Student: The target is a bacterial ATP-binding protein, or possibly one domain of it: MTVSLADVLIHIDETLSAEDRSDVEGLLRDVEGVVSVHNPEDRPHLTLVGYRPDVTDAGTLLQGIRAKGVHAQMVGL
The starting binder is an antibody Fv: VH: QVQLVQSGAEVKKPGASVKVSCKASGYTSTSNSIHWVRQAPGQGLEWMGYIQLQSGHTKYNEKFRGKATMTSDTSASTAYMELSSLRSDDTAVYYCARFTHSIPGLDYWGQGTTVTVSS VL: DIVMTQSPSTLSASVGDRVTITCKASQDGIGLMAWYQQKPGKAPKLLISDNSNLQSGVPSRFSGSGSGTEFTLTISSLQPDDFATYFCQQIYLFILTFGQGTKLEIK

Co-folded model of the target and the binder:
């Protein structure tokens, strides 16, 4: 029995306030299968998400962010 | 099933204030936001802003900044909107509605609260 | 802020007609258009999210399309239950903007 983990790095084009970034982090943490969310203060346009790929996927995470009306895309790790 | 139940109709005089409640039920948790939408008699829909129930974070349509104050009681799953310094043109139906990350749109609406401002 | 302009403001039609309502954005958002139906005395009902995704329980005669700044709602064969007011809505930077509405009336 092996827990499968994956990461995705998401870039948001728009400059968000700290409060809007916190809302993005909250929505990601609410997705079943997400295990970590990290937005470094020195890289405010990047969010690193750790997740269980047997439960969710990077496309679902990206759509949740885009639903808030921002331009966002996955970037390579 | 998700339900949003709003407080009852209010009749107020100019200069008063009113606080409308919106109780959410039927879902277990989320960082859902509760949005407030105004509809004056015979008019279209106007977005007023939202509050995120968990964090209390708010965003306002600038037209309503200073007029509307949105708060929440997370333990009661209830959002509130207070309107201050009421004028007759604040007469409207005020809706609360849910926005969630999985459905980009306002998928569940409260029944609306009619606020009437008259002398 | 994005301004949403719907056309027409009022549309008269008969049962069985094909009708189209257009919504134009003043600038390109991210293409996440929602459409709502509202009947007198009732809260709005979400019909379509994400430009073309029909919500549960919405009849297949409703469809949405468009991209960039121009979006449409189409009812392929109008039914008596469809006479209502329709609103489009876009989101950008956490801010929602509604169109002014289109009242669909029986001819």
């Amino acid at each position: 029995m092996t827990v499968s983990l994956a990461d995705v790095l998401i870039h948001i084009d728009e400059t968000l306030s700290a409060e809007d970034r916190s809302d993005v982090e909250g929505l990601l943490r609410d997705v079943e299968g997400v295990v970590s969310v990290h937005n470094p203060e020195d890289r405010p346009h990047l969010t690193l998400v750790g997740y269980r790929p047997d439960v969710t996927d990077a496309g679902t995470l990206l759509q949740g962010i885009r639903a808030k009306g921002v331009h966002a895309q996955m970037v390579g790790l | 099933q998700v339900q949003l139940v709003q407080s009852g109709a209010e009749v107020k005089k100019p200069g008063a204030s009113v606080k409308v409640s919106c109780k959410a039920s039927g879902y277990t948790s989320t960082s859902n936001s509760i949005h407030w939408v105004r509809q004056a008699p015979g008019q279209g829909l106007e977005w007023m802003g939202y509050i995120q129930l968990q964090s209390g974070h708010t965003k306002y349509n600038e037209k309503f900044r200073g007029k509307a104050t949105m708060t929440s009681d997370t333990s009661a799953s209830t959002a509130y909107m207070e309107l201050s310094s009421l004028r007759s043109d604040d007469t409207a139906v005020y809706y609360c509605a849910r926005f969630t990350h999985s459905i980009p749109g306002l998928d569940y609406w409260g029944q609306g609260t009619t606020v009437t401002v008259s002398s | 802020d994005i301004v949403m302009t719907q056309s027409p403001s009022t549309l008269s039609a008969s049962v069985g007609d094909r009708v189209t309502i257009t919504c134009k954005a003043s600038q390109d958002g991210i293409g996440l258009m929602a459409w709502y139906q509202q009947k007198p005395g009732k809260a709005p009902k979400l019909l379509i999210s994400d430009n073309s995704n029909l919500q549960s329980g919405v009849p297949s005669r409703f469809s949405g399309s468009g991209s960039g700044t121009e979006f449409t709602l189409t009812i392929s064969s109008l039914q008596p239950d469809d006479f209502a007011t329709y609103f489009c809505q876009q989101i950008y930077l956490f801010i929602l903007t509604f169109g002014q509405g289109t009242k669909l009336e029986i001819k």
Where do they meet?

Tutor: Numbering is sequential along each chain; H: and L: mark the binder's heavy and light chains, and target residues have no prefix. The site spans helical residues from Glu19 to Asp30 and Gln63 to Lys68, plus adjoining loops. CDR-H2 makes polar contacts with Asp20 and Asp23, CDR-H3 lies against Leu27, Ala67 and Lys68, and the light chain covers Ala67 to His71 and reaches Glu14, Leu16 and Val24. All structures and effects on binding here are computed, not measured.

Student: Judge the H:Asn32Tyr mutant: does predicted binding drop?

Tutor: No, it climbs, and the mutation enters the working design. Neither asparagine nor the larger, aromatic tyrosine keeps a lasting contact with the target from this CDR-H1 position, so the contacts here leave the gain unexplained.

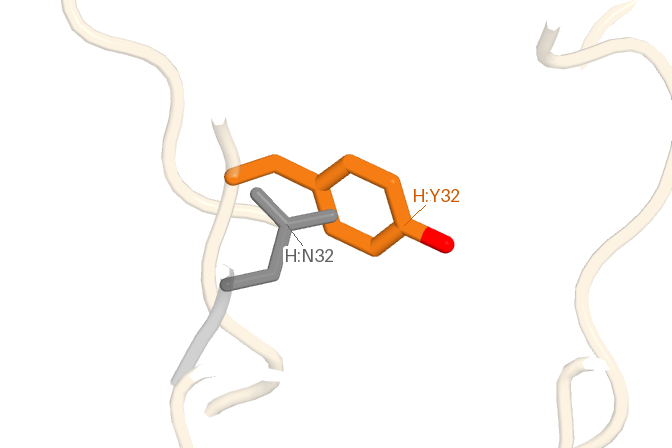
H:Asn32Tyr, with the old side chain gray and the new one orange; target residues, blue in close-ups, are too distant to appear. Each close-up shows one of several predicted models, with close polar atoms joined by dashes; the description keeps to bonds found in a majority of the models.

Student: True or false: relative to the working design, L:Leu93Val would favor binding.

Tutor: False; it is predicted to disfavor binding, so leucine stays. Both residues rest against Glu14 from CDR-L3 and form a backbone hydrogen bond with Gly69. However, L:Tyr92 loses Glu14, and the backbone of L:Gly29 loses its hydrogen bond to His71. The shorter, beta-branched valine may support its neighbors less well.

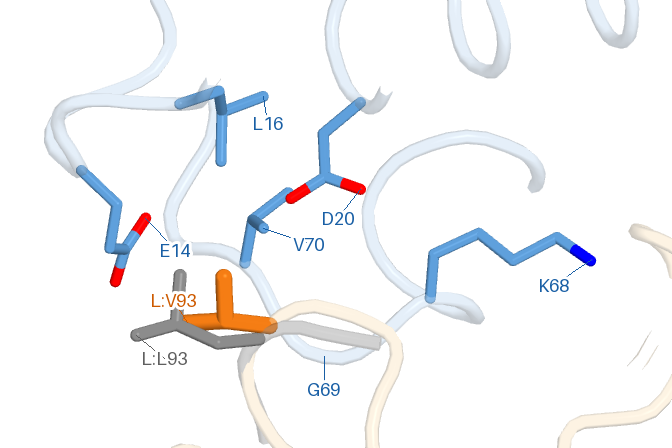
L:Leu93Val, with target residues including Glu14, Leu16 and Gly69.

Student: If H:Ser31Ile were made, would you expect a stronger or weaker binder?

Tutor: Neither; the prediction is comparable to before, and serine stays. Serine touches Asp30 from CDR-H1, whereas the hydrophobic isoleucine finds no stable partner. Next door, H:Tyr32 gains a hydrogen bond to the Asp23 backbone and contact with Leu27 and Lys68, while H:Phe99 loses Ala67 and L:Phe94 loses Leu16. These shifts may cancel.

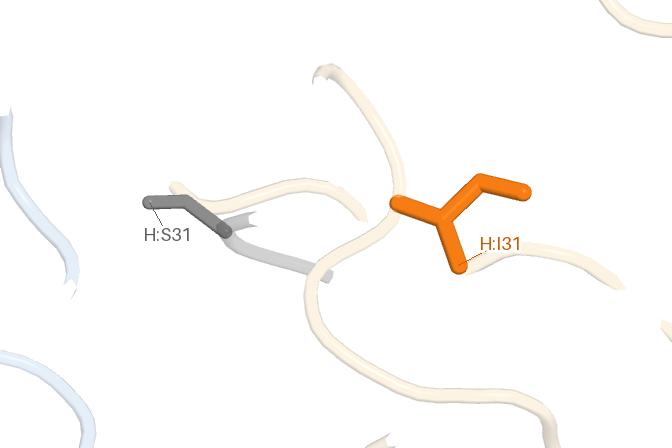
H:Ser31Ile, with the old binder laid onto the new pose and no target residue near enough to draw.

Student: True or false: the L:Phe94Gln mutant would outperform the working design.

Tutor: False, it is predicted to underperform by a wide margin and is set aside. This CDR-L3 phenylalanine nestles among Leu16, Asp20, Asp23, Val24 and Lys68, and its backbone hydrogen-bonds to that of Lys68. With glutamine, the binder cannot be placed reliably. A flexible polar amide probably cannot replace a ring that bridges the helices.

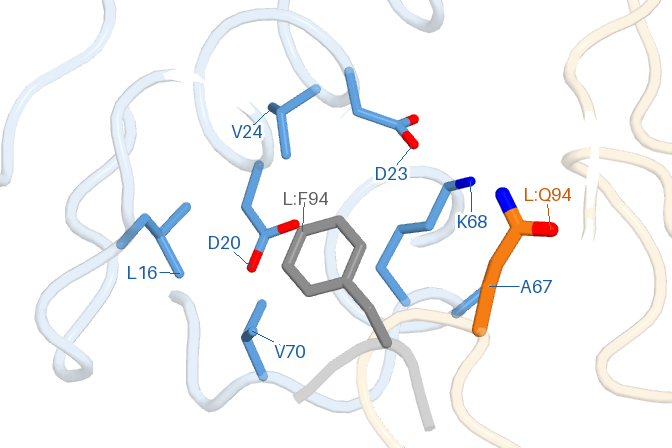
L:Phe94Gln laid onto the earlier design's pose, near target Leu16, Asp20, Asp23, Val24 and Lys68.

Student: Good or bad for binding: L:Ile91Trp?

Tutor: Very bad, by the prediction, so isoleucine remains. It sits in CDR-L3 against Lys68 and Gly69, where the target's helix gives way to a loop. The mutant has no dependable docking arrangement to inspect, but the bulky indole may simply not fit there.

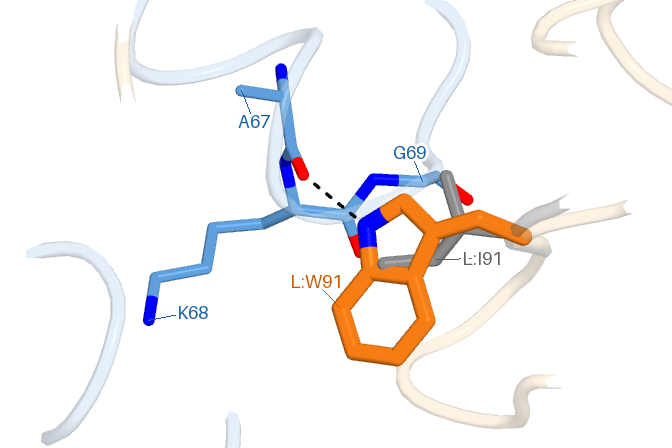
L:Ile91Trp beside target Ala67, Lys68 and Gly69.

Student: Weaker or stronger: the binder with L:Phe94Ile?

Tutor: Much weaker, as modelled, and phenylalanine is kept. The ring's seat among Leu16, Val24 and Lys68 gives way to an uncertain complex. Since isoleucine is also hydrophobic, greasiness alone seems insufficient; the ring's size and flat shape probably matter.

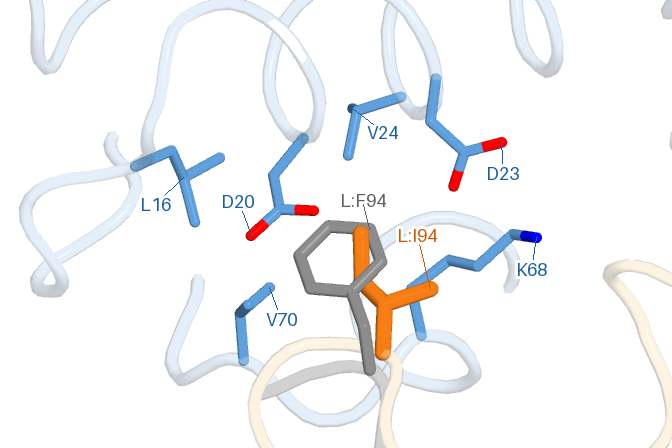
L:Phe94Ile among target Leu16, Asp20, Asp23, Val24, Lys68 and Val70.

Student: Judge the mutant combining L:Ile30Ala and L:Phe94His: does binding drop?

Tutor: Yes, predicted binding drops steeply, and neither mutation is kept. L:Ile30 in CDR-L1 lies along Arg66, Gly69, Val70 and His71, and alanine removes most of that side chain. Histidine retains a ring at L:94, but a smaller, more polar one. No trustworthy placement emerges, and the blame cannot be divided between them.

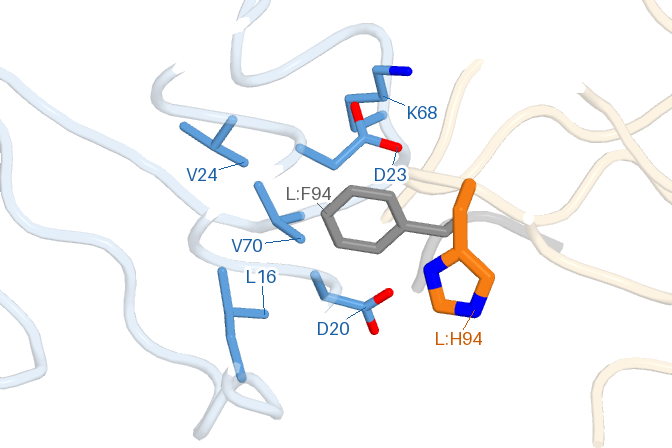
L:Phe94His laid onto the earlier design's pose, near target Leu16, Val24, Lys68 and Val70.

Student: True or false: compared with the working design, L:Leu93Ser would favor binding.

Tutor: False; computed binding falls, and leucine again stays. The backbone hydrogen bond with Gly69 survives, but the small polar serine no longer leans on Glu14. As with valine, the bond from L:Gly29 to His71 disappears, suggesting that leucine's shape helps seat the surrounding light-chain loops.

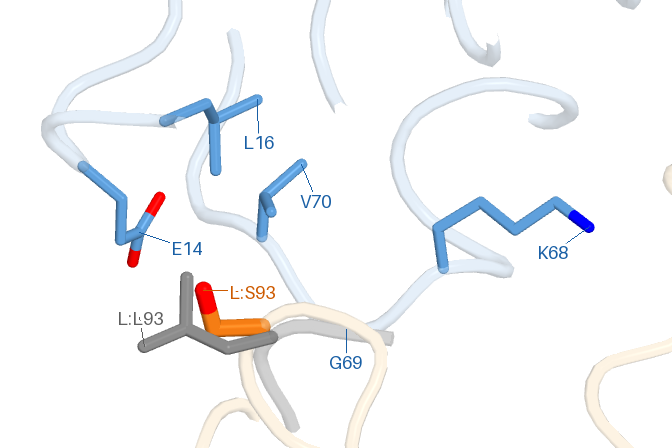
L:Leu93Ser with target Glu14, Leu16, Lys68, Gly69 and Val70.

Student: If H:His57Asn were made, would you call the result stronger or weaker?

Tutor: Neither; expected binding is about the same, so histidine remains. Histidine rests on Asp23 from CDR-H2. Asparagine touches Glu19 and Asp23, hydrogen-bonding to Asp23 and the Glu19 backbone. H:Ser55 also gains a hydrogen bond to Asp23, but H:Tyr50 loses its own. This acidic patch appears to exchange polar partners without net benefit.

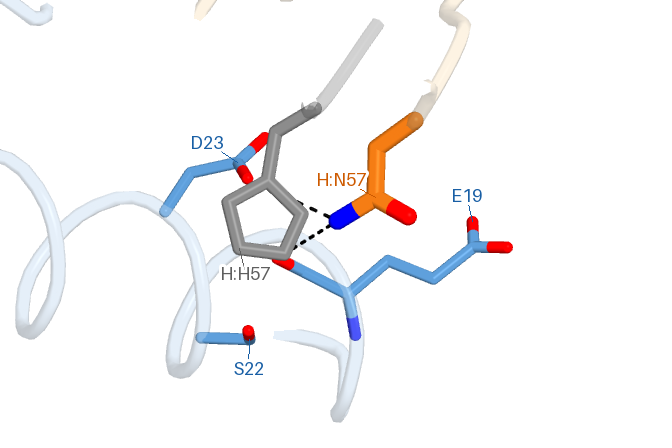
H:His57Asn facing target Glu19, Ser22 and Asp23.

Student: True or false: L:Leu32Asn with L:Ile91Gln would outperform the working design.

Tutor: False, the pair is predicted to fall far short and is dropped. L:Leu32 in CDR-L1 presses against Ala67, while asparagine only grazes Arg66, Ala67 and Gly69. Glutamine at L:91 keeps Lys68 but loses Gly69, and L:Gly29 loses its bond to His71. Polar amides may suit this close-packed surface poorly, though neither mutation is tested alone.

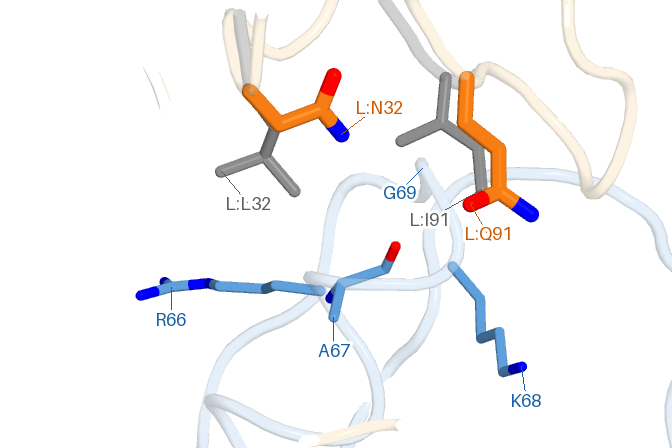
L:Ile91Gln and L:Leu32Asn beside target Arg66, Ala67, Lys68 and Gly69.

Student: Is L:Phe94Glu good or bad for binding?

Tutor: Bad, with a large predicted loss, so the working design is unchanged. The mutant's position on the target is unresolved. Glutamate would remove the ring from Leu16 and Val24 and bring negative charge near Asp20 and Asp23. Repulsion may contribute, but uncharged replacements also fare badly, so losing the phenyl ring is the likelier common cause.

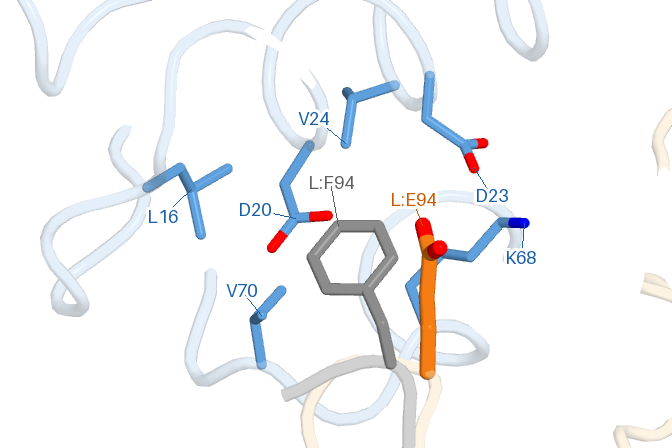
L:Phe94Glu laid onto the earlier design's pose, near target Leu16, Asp20, Asp23 and Val24.

Student: Weaker or stronger: the binder with L:Ile91Ser and L:Tyr92Leu?

Tutor: Far weaker in the prediction; neither is carried forward. Serine keeps Lys68 and hydrogen-bonds to the Ala67 backbone, but gives up Gly69. Leucine loses tyrosine's contact with Glu14 and merely brushes Lys68 and Gly69. Meanwhile L:Leu32 shifts from Ala67 to Arg66, and L:Phe94 gains Val70. The new contacts apparently cannot repay the lost CDR-L3 packing, though either mutation could be responsible.

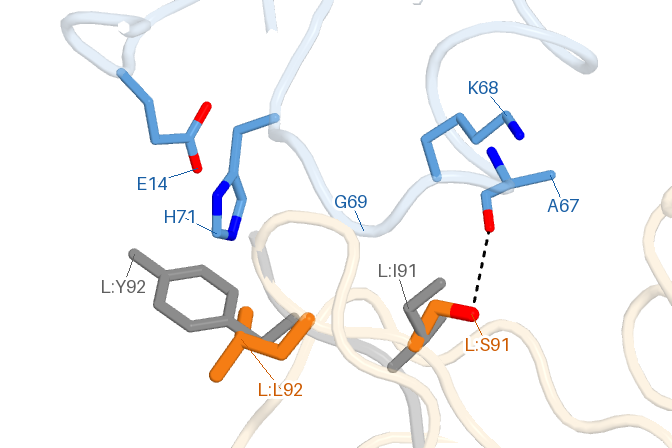
L:Ile91Ser and L:Tyr92Leu with target Glu14, Ala67, Lys68, Gly69 and His71.

Student: Judge H:Phe99Met together with L:Leu32Thr: does binding drop?

Tutor: No, it is predicted to climb, and both join the working design. In CDR-H3, phenylalanine's contact with Ala67 becomes a methionine contact with Lys68; the flexible side chain may fit well along lysine's hydrocarbon stem. The smaller threonine preserves leucine's contact with Ala67.

Elsewhere, salt bridges form from H:Lys59 to Asp23 and from H:Arg65 to Glu19, although H:Glu62 also approaches the like-charged Glu19. L:Gly29 loses its bond to His71, and L:Ile30 leaves Gly69 and Val70. The binder may be settling toward the acidic helix, but neither mutation can take the credit alone.

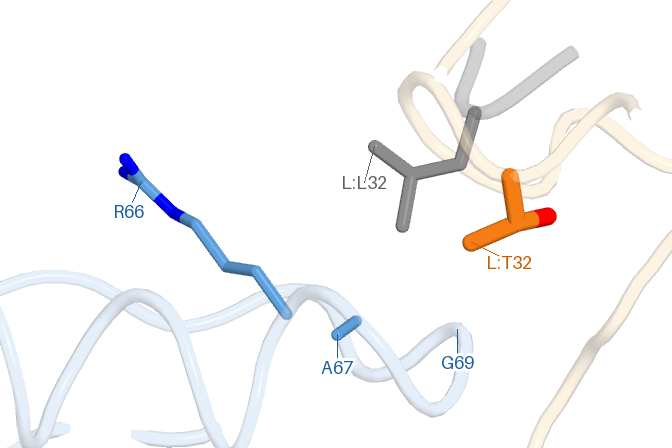
L:Leu32Thr beside target Arg66, Ala67 and Gly69.

Student: True or false: relative to this working design, H:Pro104Asp would favor binding.

Tutor: True, according to the prediction, and it is adopted. Proline lies against Ala67 from CDR-H3, whereas aspartate hardly reaches it, so direct contact does not explain the gain. H:Tyr32 now meets Leu27 and Lys68, and H:Gln52 meets Gly26, while L:Thr32 loses Ala67 and the L:Asp28 backbone loses a hydrogen bond to His71. Removing proline's backbone constraint may let the heavy-chain loops settle differently.

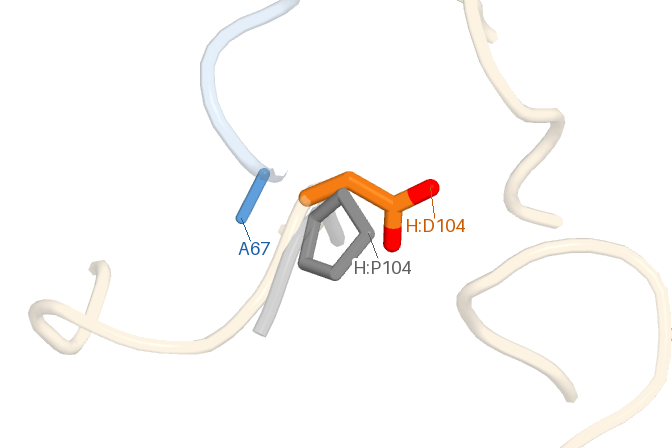
H:Pro104Asp next to target Ala67.

Student: If H:Tyr50Val and L:Leu93Ile were made, would the binder be stronger or weaker?

Tutor: Much weaker, as computed, so both are left out. Valine lacks tyrosine's reach and hydroxyl, and the hydrogen bond from this CDR-H2 position to Asp23 vanishes. Isoleucine retains Glu14 and the backbone bonds with Lys68 and Gly69, and adds Leu16. H:Gln52 moves from Gly26 to Asp23, H:His57 gains Glu19 and L:Phe94 gains Asp20, but H:Tyr32 loses Leu27 and Lys68. Losing H:Tyr50 is a plausible cause, yet other replacements of L:Leu93 are unfavorable alone, so both may contribute.

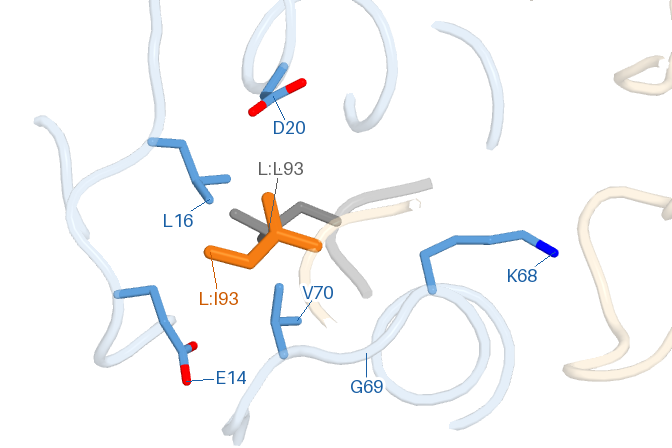
L:Leu93Ile, with target residues including Glu14, Leu16, Lys68 and Gly69.

Student: Which design ranks best overall?

Tutor: The one carrying H:Asn32Tyr, H:Phe99Met, H:Pro104Asp and L:Leu32Thr. It has a confidently modelled interface and is predicted to bind far better than the start: VH: QVQLVQSGAEVKKPGASVKVSCKASGYTSTSYSIHWVRQAPGQGLEWMGYIQLQSGHTKYNEKFRGKATMTSDTSASTAYMELSSLRSDDTAVYYCARMTHSIDGLDYWGQGTTVTVSS VL: DIVMTQSPSTLSASVGDRVTITCKASQDGIGTMAWYQQKPGKAPKLLISDNSNLQSGVPSRFSGSGSGTEFTLTISSLQPDDFATYFCQQIYLFILTFGQGTKLEIK

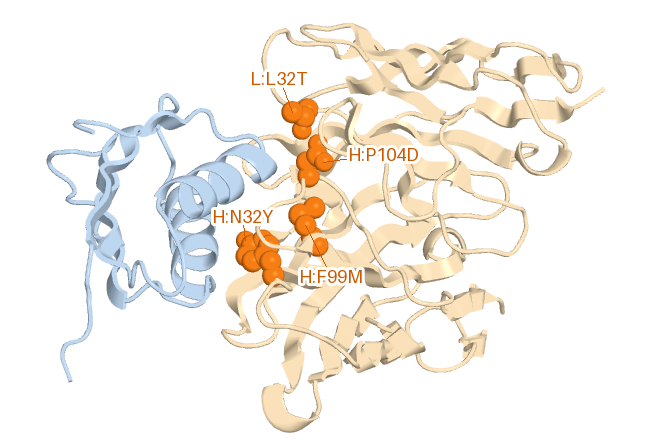
The whole final complex, with the target pale blue, the binder pale orange and side chains that differ from the start as orange spheres.

Student: What does this target want from a binder?

Tutor: The predictions favor a close fit around Lys68. H:Tyr32, H:Met99, L:Ile91 and L:Phe94 surround it, while the backbones of CDR-H3 and CDR-L3 hydrogen-bond to it. In CDR-L3, they favor phenylalanine at L:94 between the helices, a medium-sized aliphatic isoleucine at L:91, and leucine at L:93, which joins L:Tyr92 against Glu14.

The acidic face of Glu19, Asp20 and Asp23 is met by hydrogen-bond donors at H:50 and H:57 and positive charges at H:59 and H:65. The predictions also favor tyrosine at H:32, aspartate over proline at H:104, and H:Met99 paired with L:Thr32, while tolerating isoleucine at H:31 and asparagine at H:57.

They disfavor replacing the L:Phe94 ring, shortening L:Leu93 and putting tryptophan at L:91. With less certainty, because those mutations come in pairs, they also argue against polar residues at L:91 and against removing H:Tyr50.